The target was a DUF5615 domain-containing protein from Cytophagales, possibly just one domain of it: MSALHFIVDTQLPPVLATYLRRKGFNATHTINYPSAQFLSDPEIRSIAIEENRIIITKDEDFSDYYWVKGTPPRVLQLTLGNIRNNDLVDLIESNLPQIVTLFEQGAGFVIFGRTELIAY

The starting design was a minibinder of 69 residues: SEIRRIVARARASLPSLGLEELSDEFKAILRQFMRDQTQAHKTGDAAELERHFAEFKAAVDRELRRLAQ

The predicted pose of the binder on its target:
Amino acid sequence: MSALHFIVDTQLPPVLATYLRRKGFNATHTINYPSAQFLSDPEIRSIAIEENRIIITKDEDFSDYYWVKGTPPRVLQLTLGNIRNNDLVDLIESNLPQIVTLFEQGAGFVIFGRTELIAY
Amino acid sequence: SEIRRIVARARASLPSLGLEELSDEFKAILRQFMRDQTQAHKTGDAAELERHFAEFKAAVDRELRRLAQ
């Protein structure tokens, strides 16, 4: 039915998008687009709106946009600090059902930290 | 939920401005407000949520005065 779609920001590893695709989600990374790492924040937002994707990022500028303009786009902000790629994927895996549920229940913005998972 | 209601009230206090028109100092205030709301939500303290909203609204009012002149 309605499946969540994602776009993973440049600062996060492409392996996160690969993992999400293996779990059955439609997920891309900025590297998959023509301008790749040179995509600006407005361009990433435009892609997310046009393709109905949740932006996965650790960049507070996307969070600032949500506070001022709301959704769309929806945002998953990671506040995990420095983290190895394998540990990042493991943390996402452990929490993915809760994250999905929050967005399906109408959240526009979710903070995922090491000790917190908060929806707005 | 109550936290979403407070966030909606906060957004209603913001002007129709582009993100690039807000100062770096005001953006820091927005981020601090979100951190404060996250912490208050974890403790379930509704009075603290309202106190942080009042502080946020005061900060918004100061920024609006700055932008007016």

The site on the target had a helical part, with acidic Glu60, Asp61 and Asp64 followed by Tyr65, Tyr66, Trp67, Val68 and Lys69. Strands contributed Phe109, Ile111 and the run from Leu117 to Tyr120, while loops supplied Gly70, Thr79 and Glu116.

All structures and binding outcomes here were computed, and none was measured. Each step edited the baseline, meaning the best design so far, and was compared with it.

## Step 1: Arg4

We begin in the binder's first helix, with alanine in place of Arg4. The starting design had no reliable placement on the target, so the arginine had no known partners. Predicted affinity rose, and this became the baseline. Ala4 made no consistent contact with the target, so the benefit was probably indirect, perhaps through alanine's preference for helices.

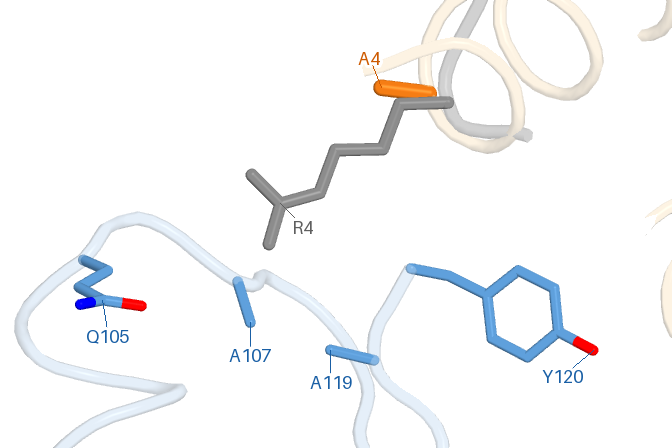
Alanine in place of Arg4 near the target's Ala119 and Tyr120, with the old side chain gray, the new one orange and target residues blue. Only one of the repeated predictions is pictured each time, with dashes for its possible hydrogen bonds; some don't hold up in repeat predictions, and the text doesn't count them.

## Step 2: Thr38

In the second helix came arginine in place of Thr38. The threonine lay against the target's Ile118 and Tyr120 and hydrogen-bonded to the latter. Predicted affinity fell sharply, and the edit was dropped. The binder no longer had a dependable pose, perhaps because a long, positive side chain suited this largely nonpolar patch poorly.

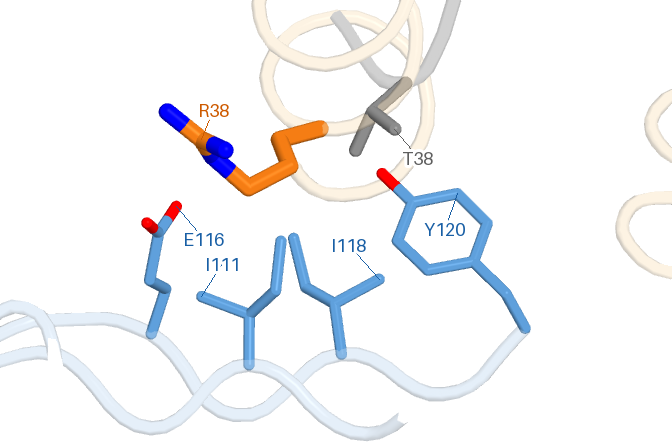
Arginine in place of Thr38, with the target's Glu116, Ile118 and Tyr120.

## Step 3: Thr38

Next was tyrosine in place of Thr38, the same neighbor of the target's Ile118 and Tyr120. The result was a large increase in predicted affinity, and a new baseline.

Tyr38 touched both residues but lacked threonine's hydrogen bond. Elsewhere, the binder's Met34 gained a backbone hydrogen bond to Tyr120, and Arg35 a salt bridge to the target's Glu116. Leu19 lost touch with the target's Val68, and Arg31 stopped resting against Asp64. The broad ring probably covered the strand surface better and helped seat the helix.

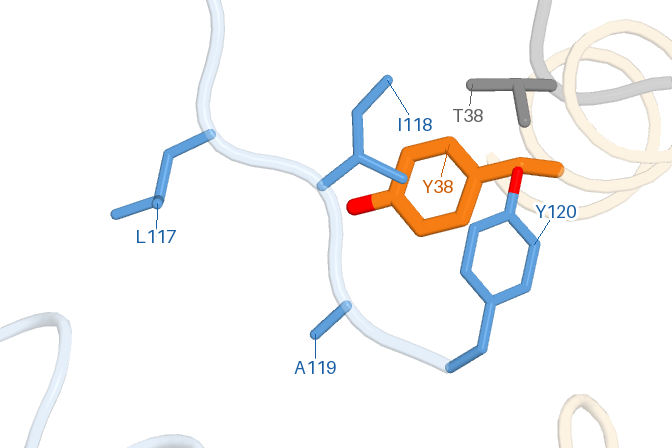
Tyrosine in place of Thr38, beside the target's Ile118, Ala119 and Tyr120.

## Step 4: Ile3 and Arg11

This step combined glycine in place of Ile3 with phenylalanine in place of Arg11. Ile3 touched the target's Tyr120, while Arg11 hydrogen-bonded to the backbone of Tyr66 and Trp67 and lay along Val68 and Lys69. Predicted affinity decreased greatly, so the baseline stood. No convincing pose remained. Glycine offers no side chain to bury and phenylalanine's ring cannot donate those bonds, so either could have been responsible.

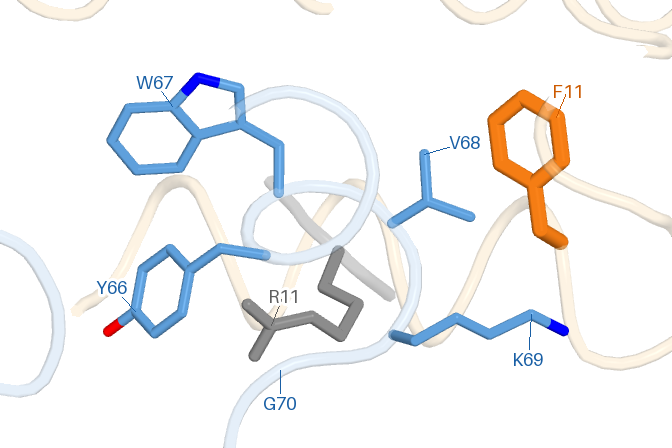
Phenylalanine in place of Arg11, overlaid on the earlier pose, with the target's Tyr66 through Gly70.

## Step 5: Met34 and Arg35

Here we had aspartate in place of Met34 and histidine in place of Arg35. Met34 nestled against the target's Trp67 and Tyr120, and Arg35 paired with Glu116. A steep fall in predicted affinity ruled the pair out. The binder's placement became uncertain, plausibly because a charge now faced aromatic rings, or because the shorter, mostly neutral histidine could not sustain the salt bridge.

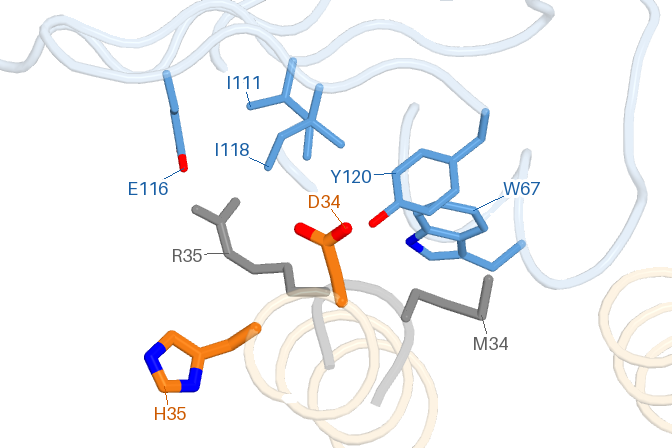
Aspartate in place of Met34 and histidine in place of Arg35, overlaid on the earlier pose, with the target's Trp67, Glu116 and Tyr120.

## Step 6: Ile3

The edit was proline in place of Ile3, which leaned on the target's Tyr120. Predicted affinity fell, and the baseline kept isoleucine. Pro3 still met Tyr120, and the binder's Val7 gained contact with the target's Trp67, so the contacts did not explain the decline.

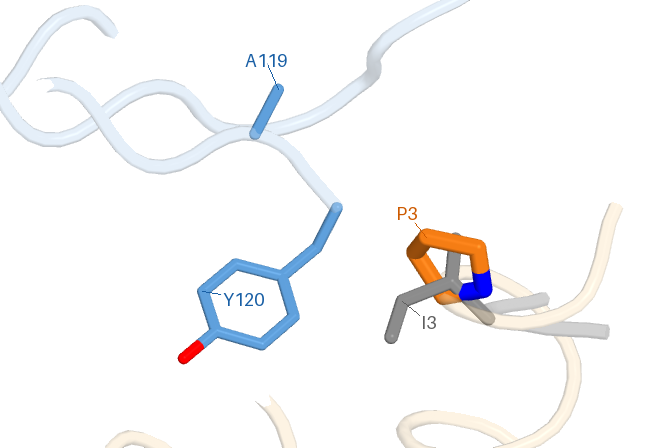
Proline in place of Ile3, near the target's Ala119 and Tyr120.

## Step 7: Leu19 and Arg35

Then came lysine in place of Leu19 and alanine in place of Arg35. From the binder's loop, Leu19 touched the target's Asp64 and Tyr65, while Arg35 bridged to Glu116. Predicted affinity fell a long way, and neither edit was kept. The model found no trustworthy pose. Charging a nonpolar loop contact and removing a salt bridge were both possible causes.

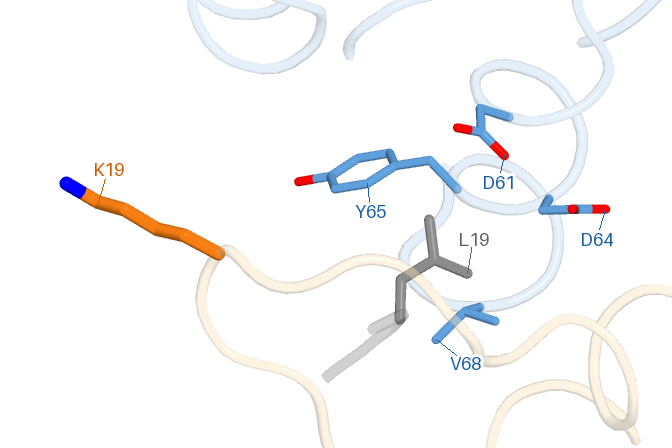
Lysine in place of Leu19, overlaid on the earlier pose, with the target's Asp64, Tyr65 and Val68.

## Step 8: Arg11 and Lys27

Two edits preserved charge: lysine in place of Arg11 and arginine in place of Lys27. Arg11 bonded to the target's backbone at Tyr66 and Trp67, and Lys27 lay against Asp64. Predicted affinity decreased, leaving the baseline unchanged.

Arg27 kept its contact and added a salt bridge to the target's Asp61. But Lys11 only grazed Tyr66, Trp67 and Gly70, and the binder's Leu14 left the target's Val68. Arginine's branched hydrogen-bond donors may have mattered more at position 11 than charge alone, though the edits were not separated.

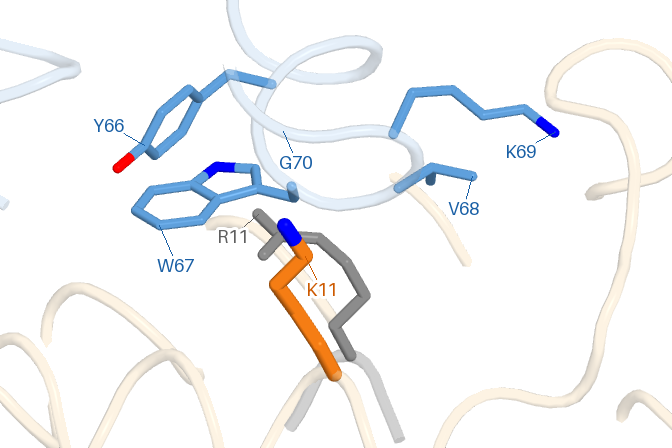
Lysine in place of Arg11, with the target's Tyr66, Trp67 and Gly70.

## Step 9: Leu14 and Arg31

This variant had alanine in place of Leu14 and tyrosine in place of Arg31. Leu14 covered the target's Val68, and Arg31 formed salt bridges with Glu60 and Asp64. There was a large decrease in predicted affinity, and both edits were discarded. The pose was no longer well defined, which could reflect less nonpolar cover, the missing positive charge, or both.

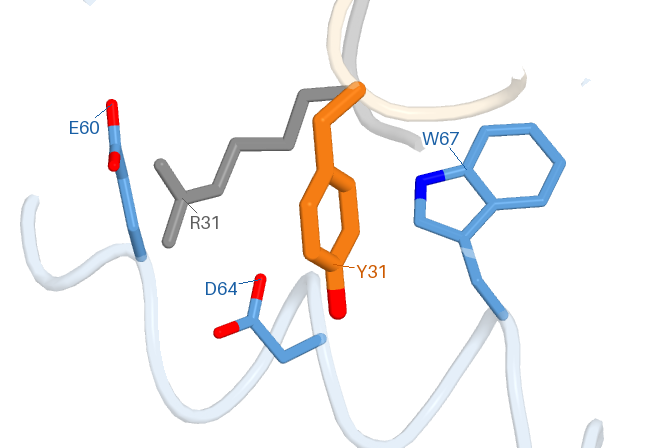
Tyrosine in place of Arg31, with the target's Glu60, Asp64 and Trp67.

## Step 10: Met34

Now consider isoleucine in place of Met34, which sat against the target's Trp67 and Tyr120. Predicted affinity fell markedly, and methionine stayed. Yet Ile34 retained both contacts and the backbone hydrogen bond to Tyr120, and the binder's Val7 reached Trp67. Nothing in these contacts accounted for the loss.

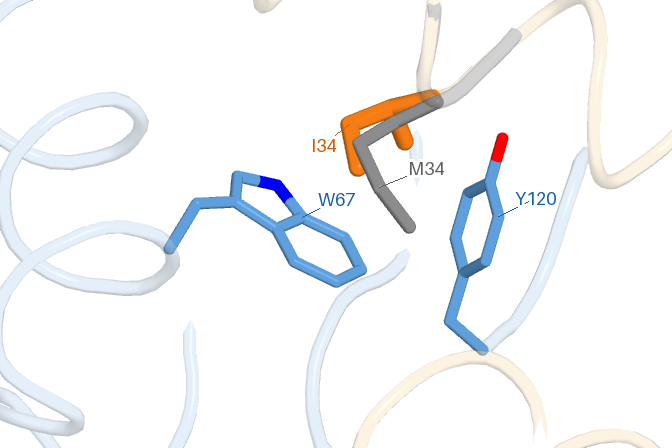
Isoleucine in place of Met34, beside the target's Trp67 and Tyr120.

## Step 11: Leu30 and Tyr38

The next pair was tryptophan in place of Leu30 and methionine in place of Tyr38. Leu30 touched the target's Trp67, and Tyr38 lay over Ile118 and Tyr120. Predicted affinity decreased steeply, so the pair was set aside. No reliable pose emerged. Tryptophan may have crowded the interface, or flexible methionine may have been a poor substitute for a flat ring.

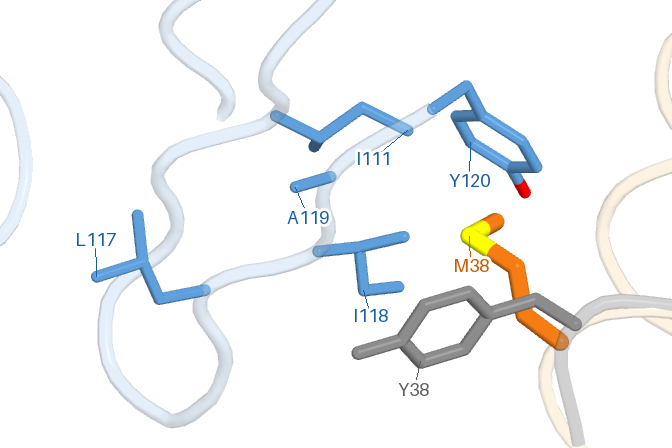
Methionine in place of Tyr38, overlaid on the earlier pose, with the target's Ile118 and Tyr120.

## Step 12: Leu22 and Leu30

Two leucines changed, with alanine in place of Leu22 and serine in place of Leu30. The first only brushed the target's Val68, while the second rested on Trp67. Predicted affinity fell heavily, and both leucines stayed. The binder lacked a settled pose, possibly because smaller side chains uncovered nonpolar target surface or loosened the binder's own core.

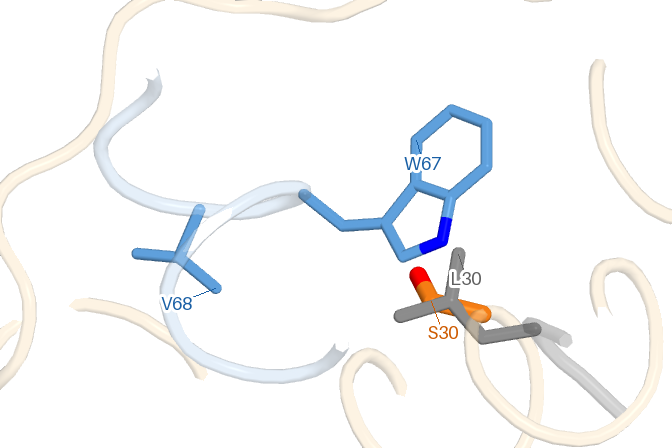
Serine in place of Leu30, with the target's Trp67 and Val68.

## Step 13: Tyr38

This time it was glutamate in place of Tyr38, the ring over the target's Ile118 and Tyr120. Predicted affinity decreased, and tyrosine was retained. Glu38 still reached both residues, but a narrower, charged side chain probably made a poorer cover for them.

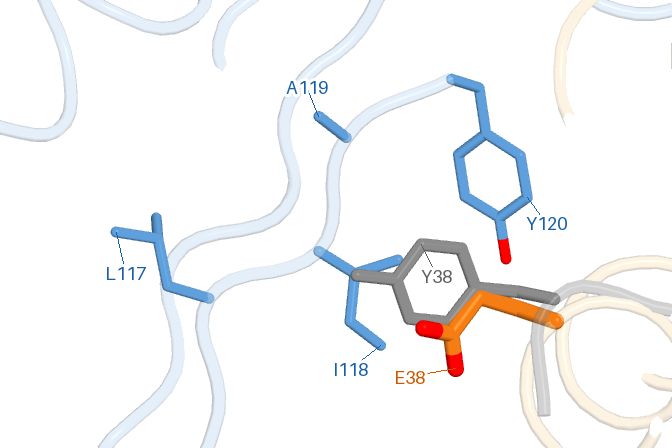
Glutamate in place of Tyr38, near the target's Ile118, Ala119 and Tyr120.

## Step 14: Arg11 and Leu14

We then had asparagine in place of Arg11 and methionine in place of Leu14. Both old residues touched the target's Val68, and Arg11 also met Lys69 and bonded to the backbone of Tyr66 and Trp67. The baseline held, as predicted affinity fell substantially.

Met14 kept the Val68 contact. Asn11 bonded to the backbone of Trp67 and Val68 instead, without arginine's snug fit alongside. Its shorter reach was a plausible cause, although methionine may have contributed.

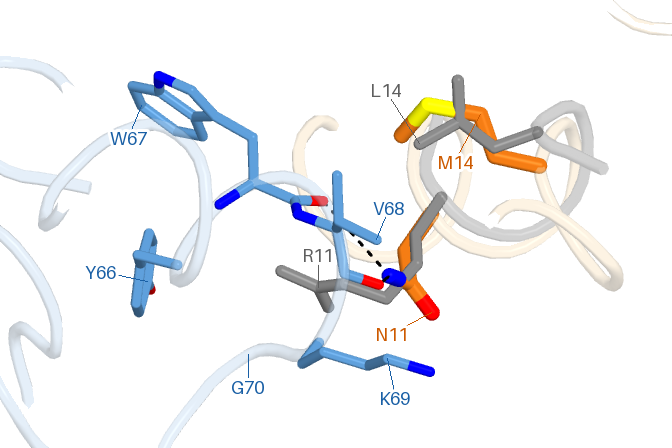
Asparagine in place of Arg11 and methionine in place of Leu14, with the target's Tyr66 through Gly70.

## Step 15: Met34 and Arg35

This step put leucine in place of Met34 and leucine in place of Arg35. Their partners on the target had been Trp67 and Tyr120 for methionine, and Glu116 for arginine. Predicted affinity decreased sharply, and neither edit went forward.

Leu34 preserved methionine's contacts, and the binder's Leu19 regained the target's Val68. Leu35 merely skimmed Ile111, Ile118 and Tyr120. The lost salt bridge was one suspect, but step 10 had shown that position 34 could be costly even with its contacts intact.

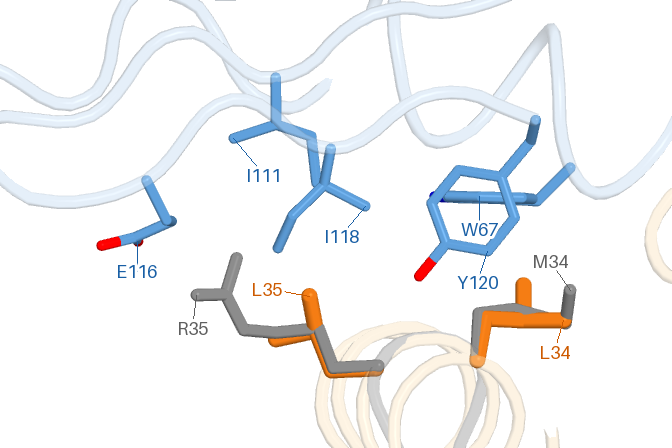
Leucine in place of both Met34 and Arg35, with the target's Trp67, Glu116, Ile118 and Tyr120.

## Step 16: Met34

A single edit followed, asparagine in place of Met34, next to the target's Trp67 and Tyr120. Predicted affinity showed a large fall, and the baseline stood. The model could not place the binder with confidence. A short polar amide was probably ill suited to this aromatic surface.

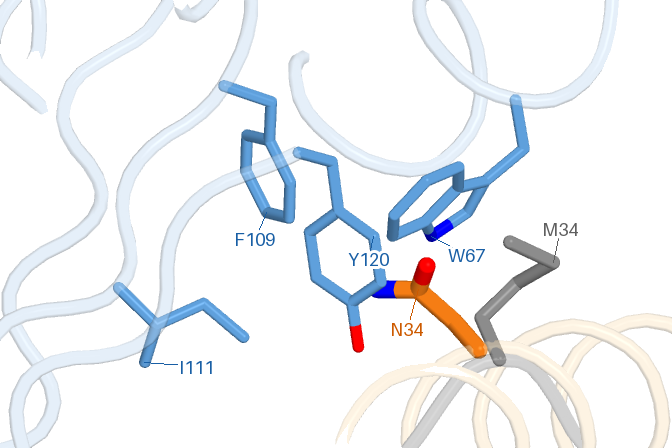
Asparagine in place of Met34, overlaid on the earlier pose, with the target's Trp67, Phe109, Ile111 and Tyr120.

## Step 17: Arg31 and Tyr38

Here came histidine in place of Arg31 and histidine in place of Tyr38. Arg31 had paired with the target's Glu60 and Asp64, and Tyr38 had covered Ile118 and Tyr120. Predicted affinity fell considerably, and both edits were dropped.

His31 kept only a hydrogen bond to Asp64, and His38 moved over to touch and hydrogen-bond with the target's Glu116. The binder's Val7 gained Trp67, while Leu14 lost Val68. The new polar contacts apparently could not replace the salt bridges and aromatic cover.

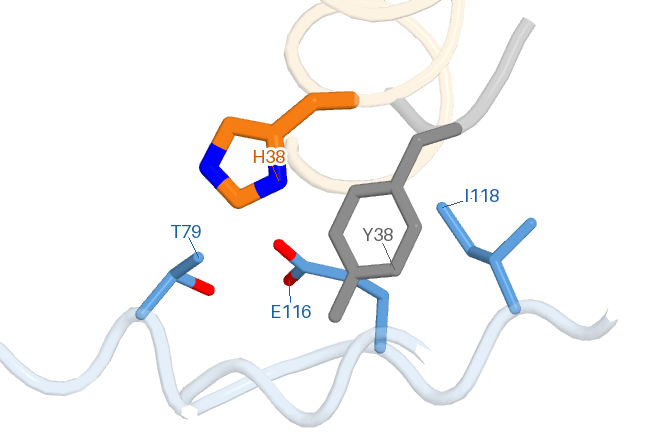
Histidine in place of Tyr38, with the old binder overlaid on the new pose, near the target's Thr79, Glu116 and Ile118.

## Step 18: Ile3 and Met34

This step joined proline in place of Ile3 with isoleucine in place of Met34. Both old residues touched the target's Tyr120, and Met34 also met Trp67. Predicted affinity increased greatly, making this the baseline, although each edit alone had lowered it.

Pro3 and Ile34 kept their predecessors' contacts. Along the binder's first helix, Ile6 now reached Tyr120, and Val7 and Ala10 reached Trp67, while Arg11 drew away from the target's Val68 and Lys69. The Val7 contact had appeared with either edit alone, but those of Ile6 and Ala10 had not. Together, the edits may have let this helix settle closer to the aromatic rings.

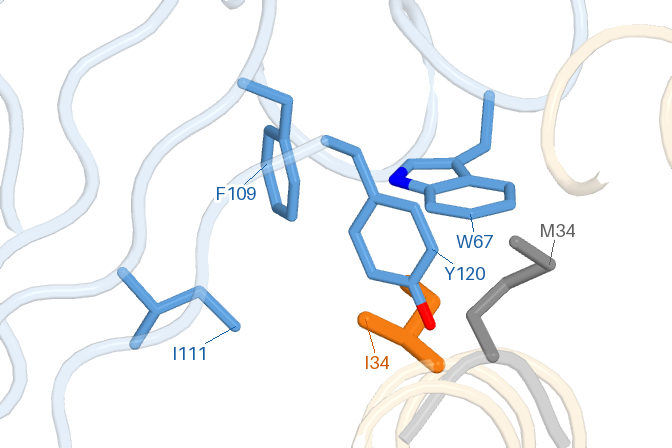
Isoleucine in place of Met34, with the target's Trp67, Phe109, Ile111 and Tyr120.

## Step 19: Tyr38

The edit was arginine in place of Tyr38, which now spanned the target's Ile118, Ala119 and Tyr120, with a backbone hydrogen bond to Tyr120. Predicted affinity fell steeply, and tyrosine stayed.

Arg38 lay against the target's Ile111 and Ile118 and formed a salt bridge with Glu116. Meanwhile, the binder's Ile6 and Ile34 both lost Tyr120, including Ile34's backbone hydrogen bond. The new salt bridge seemed to come at the expense of the fit around that ring.

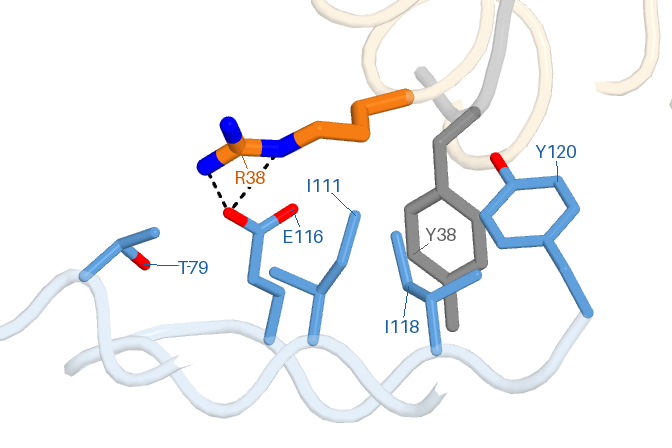
Arginine in place of Tyr38, with the old binder overlaid on the new pose, near the target's Ile111, Glu116, Ile118 and Tyr120.

## The design and the target

The best design came from step 18 and carried Pro3, Ala4, Ile34 and Tyr38. It had a confidently modelled interface and far higher predicted affinity than the start.

Its sequence was: SEPARIVARARASLPSLGLEELSDEFKAILRQFIRDQYQAHKTGDAAELERHFAEFKAAVDRELRRLAQ

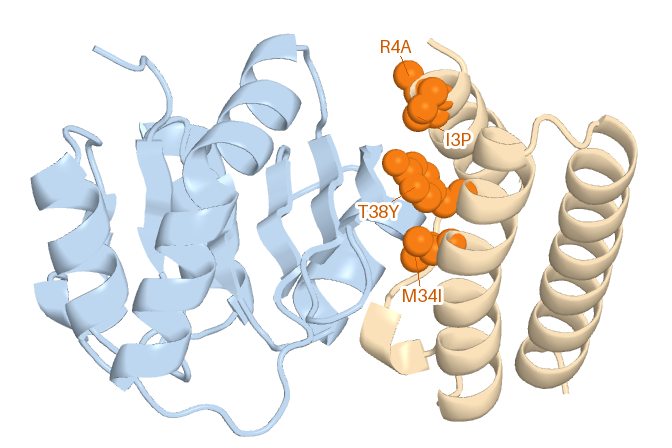
The whole final complex, with the target pale blue, the binder pale orange and side chains that differ from the start as orange spheres.

So what did this target want? The predictions favored nonpolar cover for its Trp67 and Tyr120, supplied by the binder's Pro3, Ile6, Val7, Ala10, Leu30 and Ile34, with Pro3 and Ile34 helping only as a pair. They favored tyrosine at binder position 38, across the target's Ile118 to Tyr120, and alanine over arginine at position 4. The binder's loop leucines 14, 19 and 22 gathered around the target's Val68.

Around that center, the predictions favored keeping the binder's arginines: Arg11 for the target's backbone at Tyr66 and Trp67, Arg31 for Glu60 and Asp64, and Arg35 for Glu116. That evidence was less direct, since those residues were only changed alongside others. The predictions argued against a polar side chain at position 34, a charged one at 38, and giving up the fit around the target's Tyr120 for an extra salt bridge.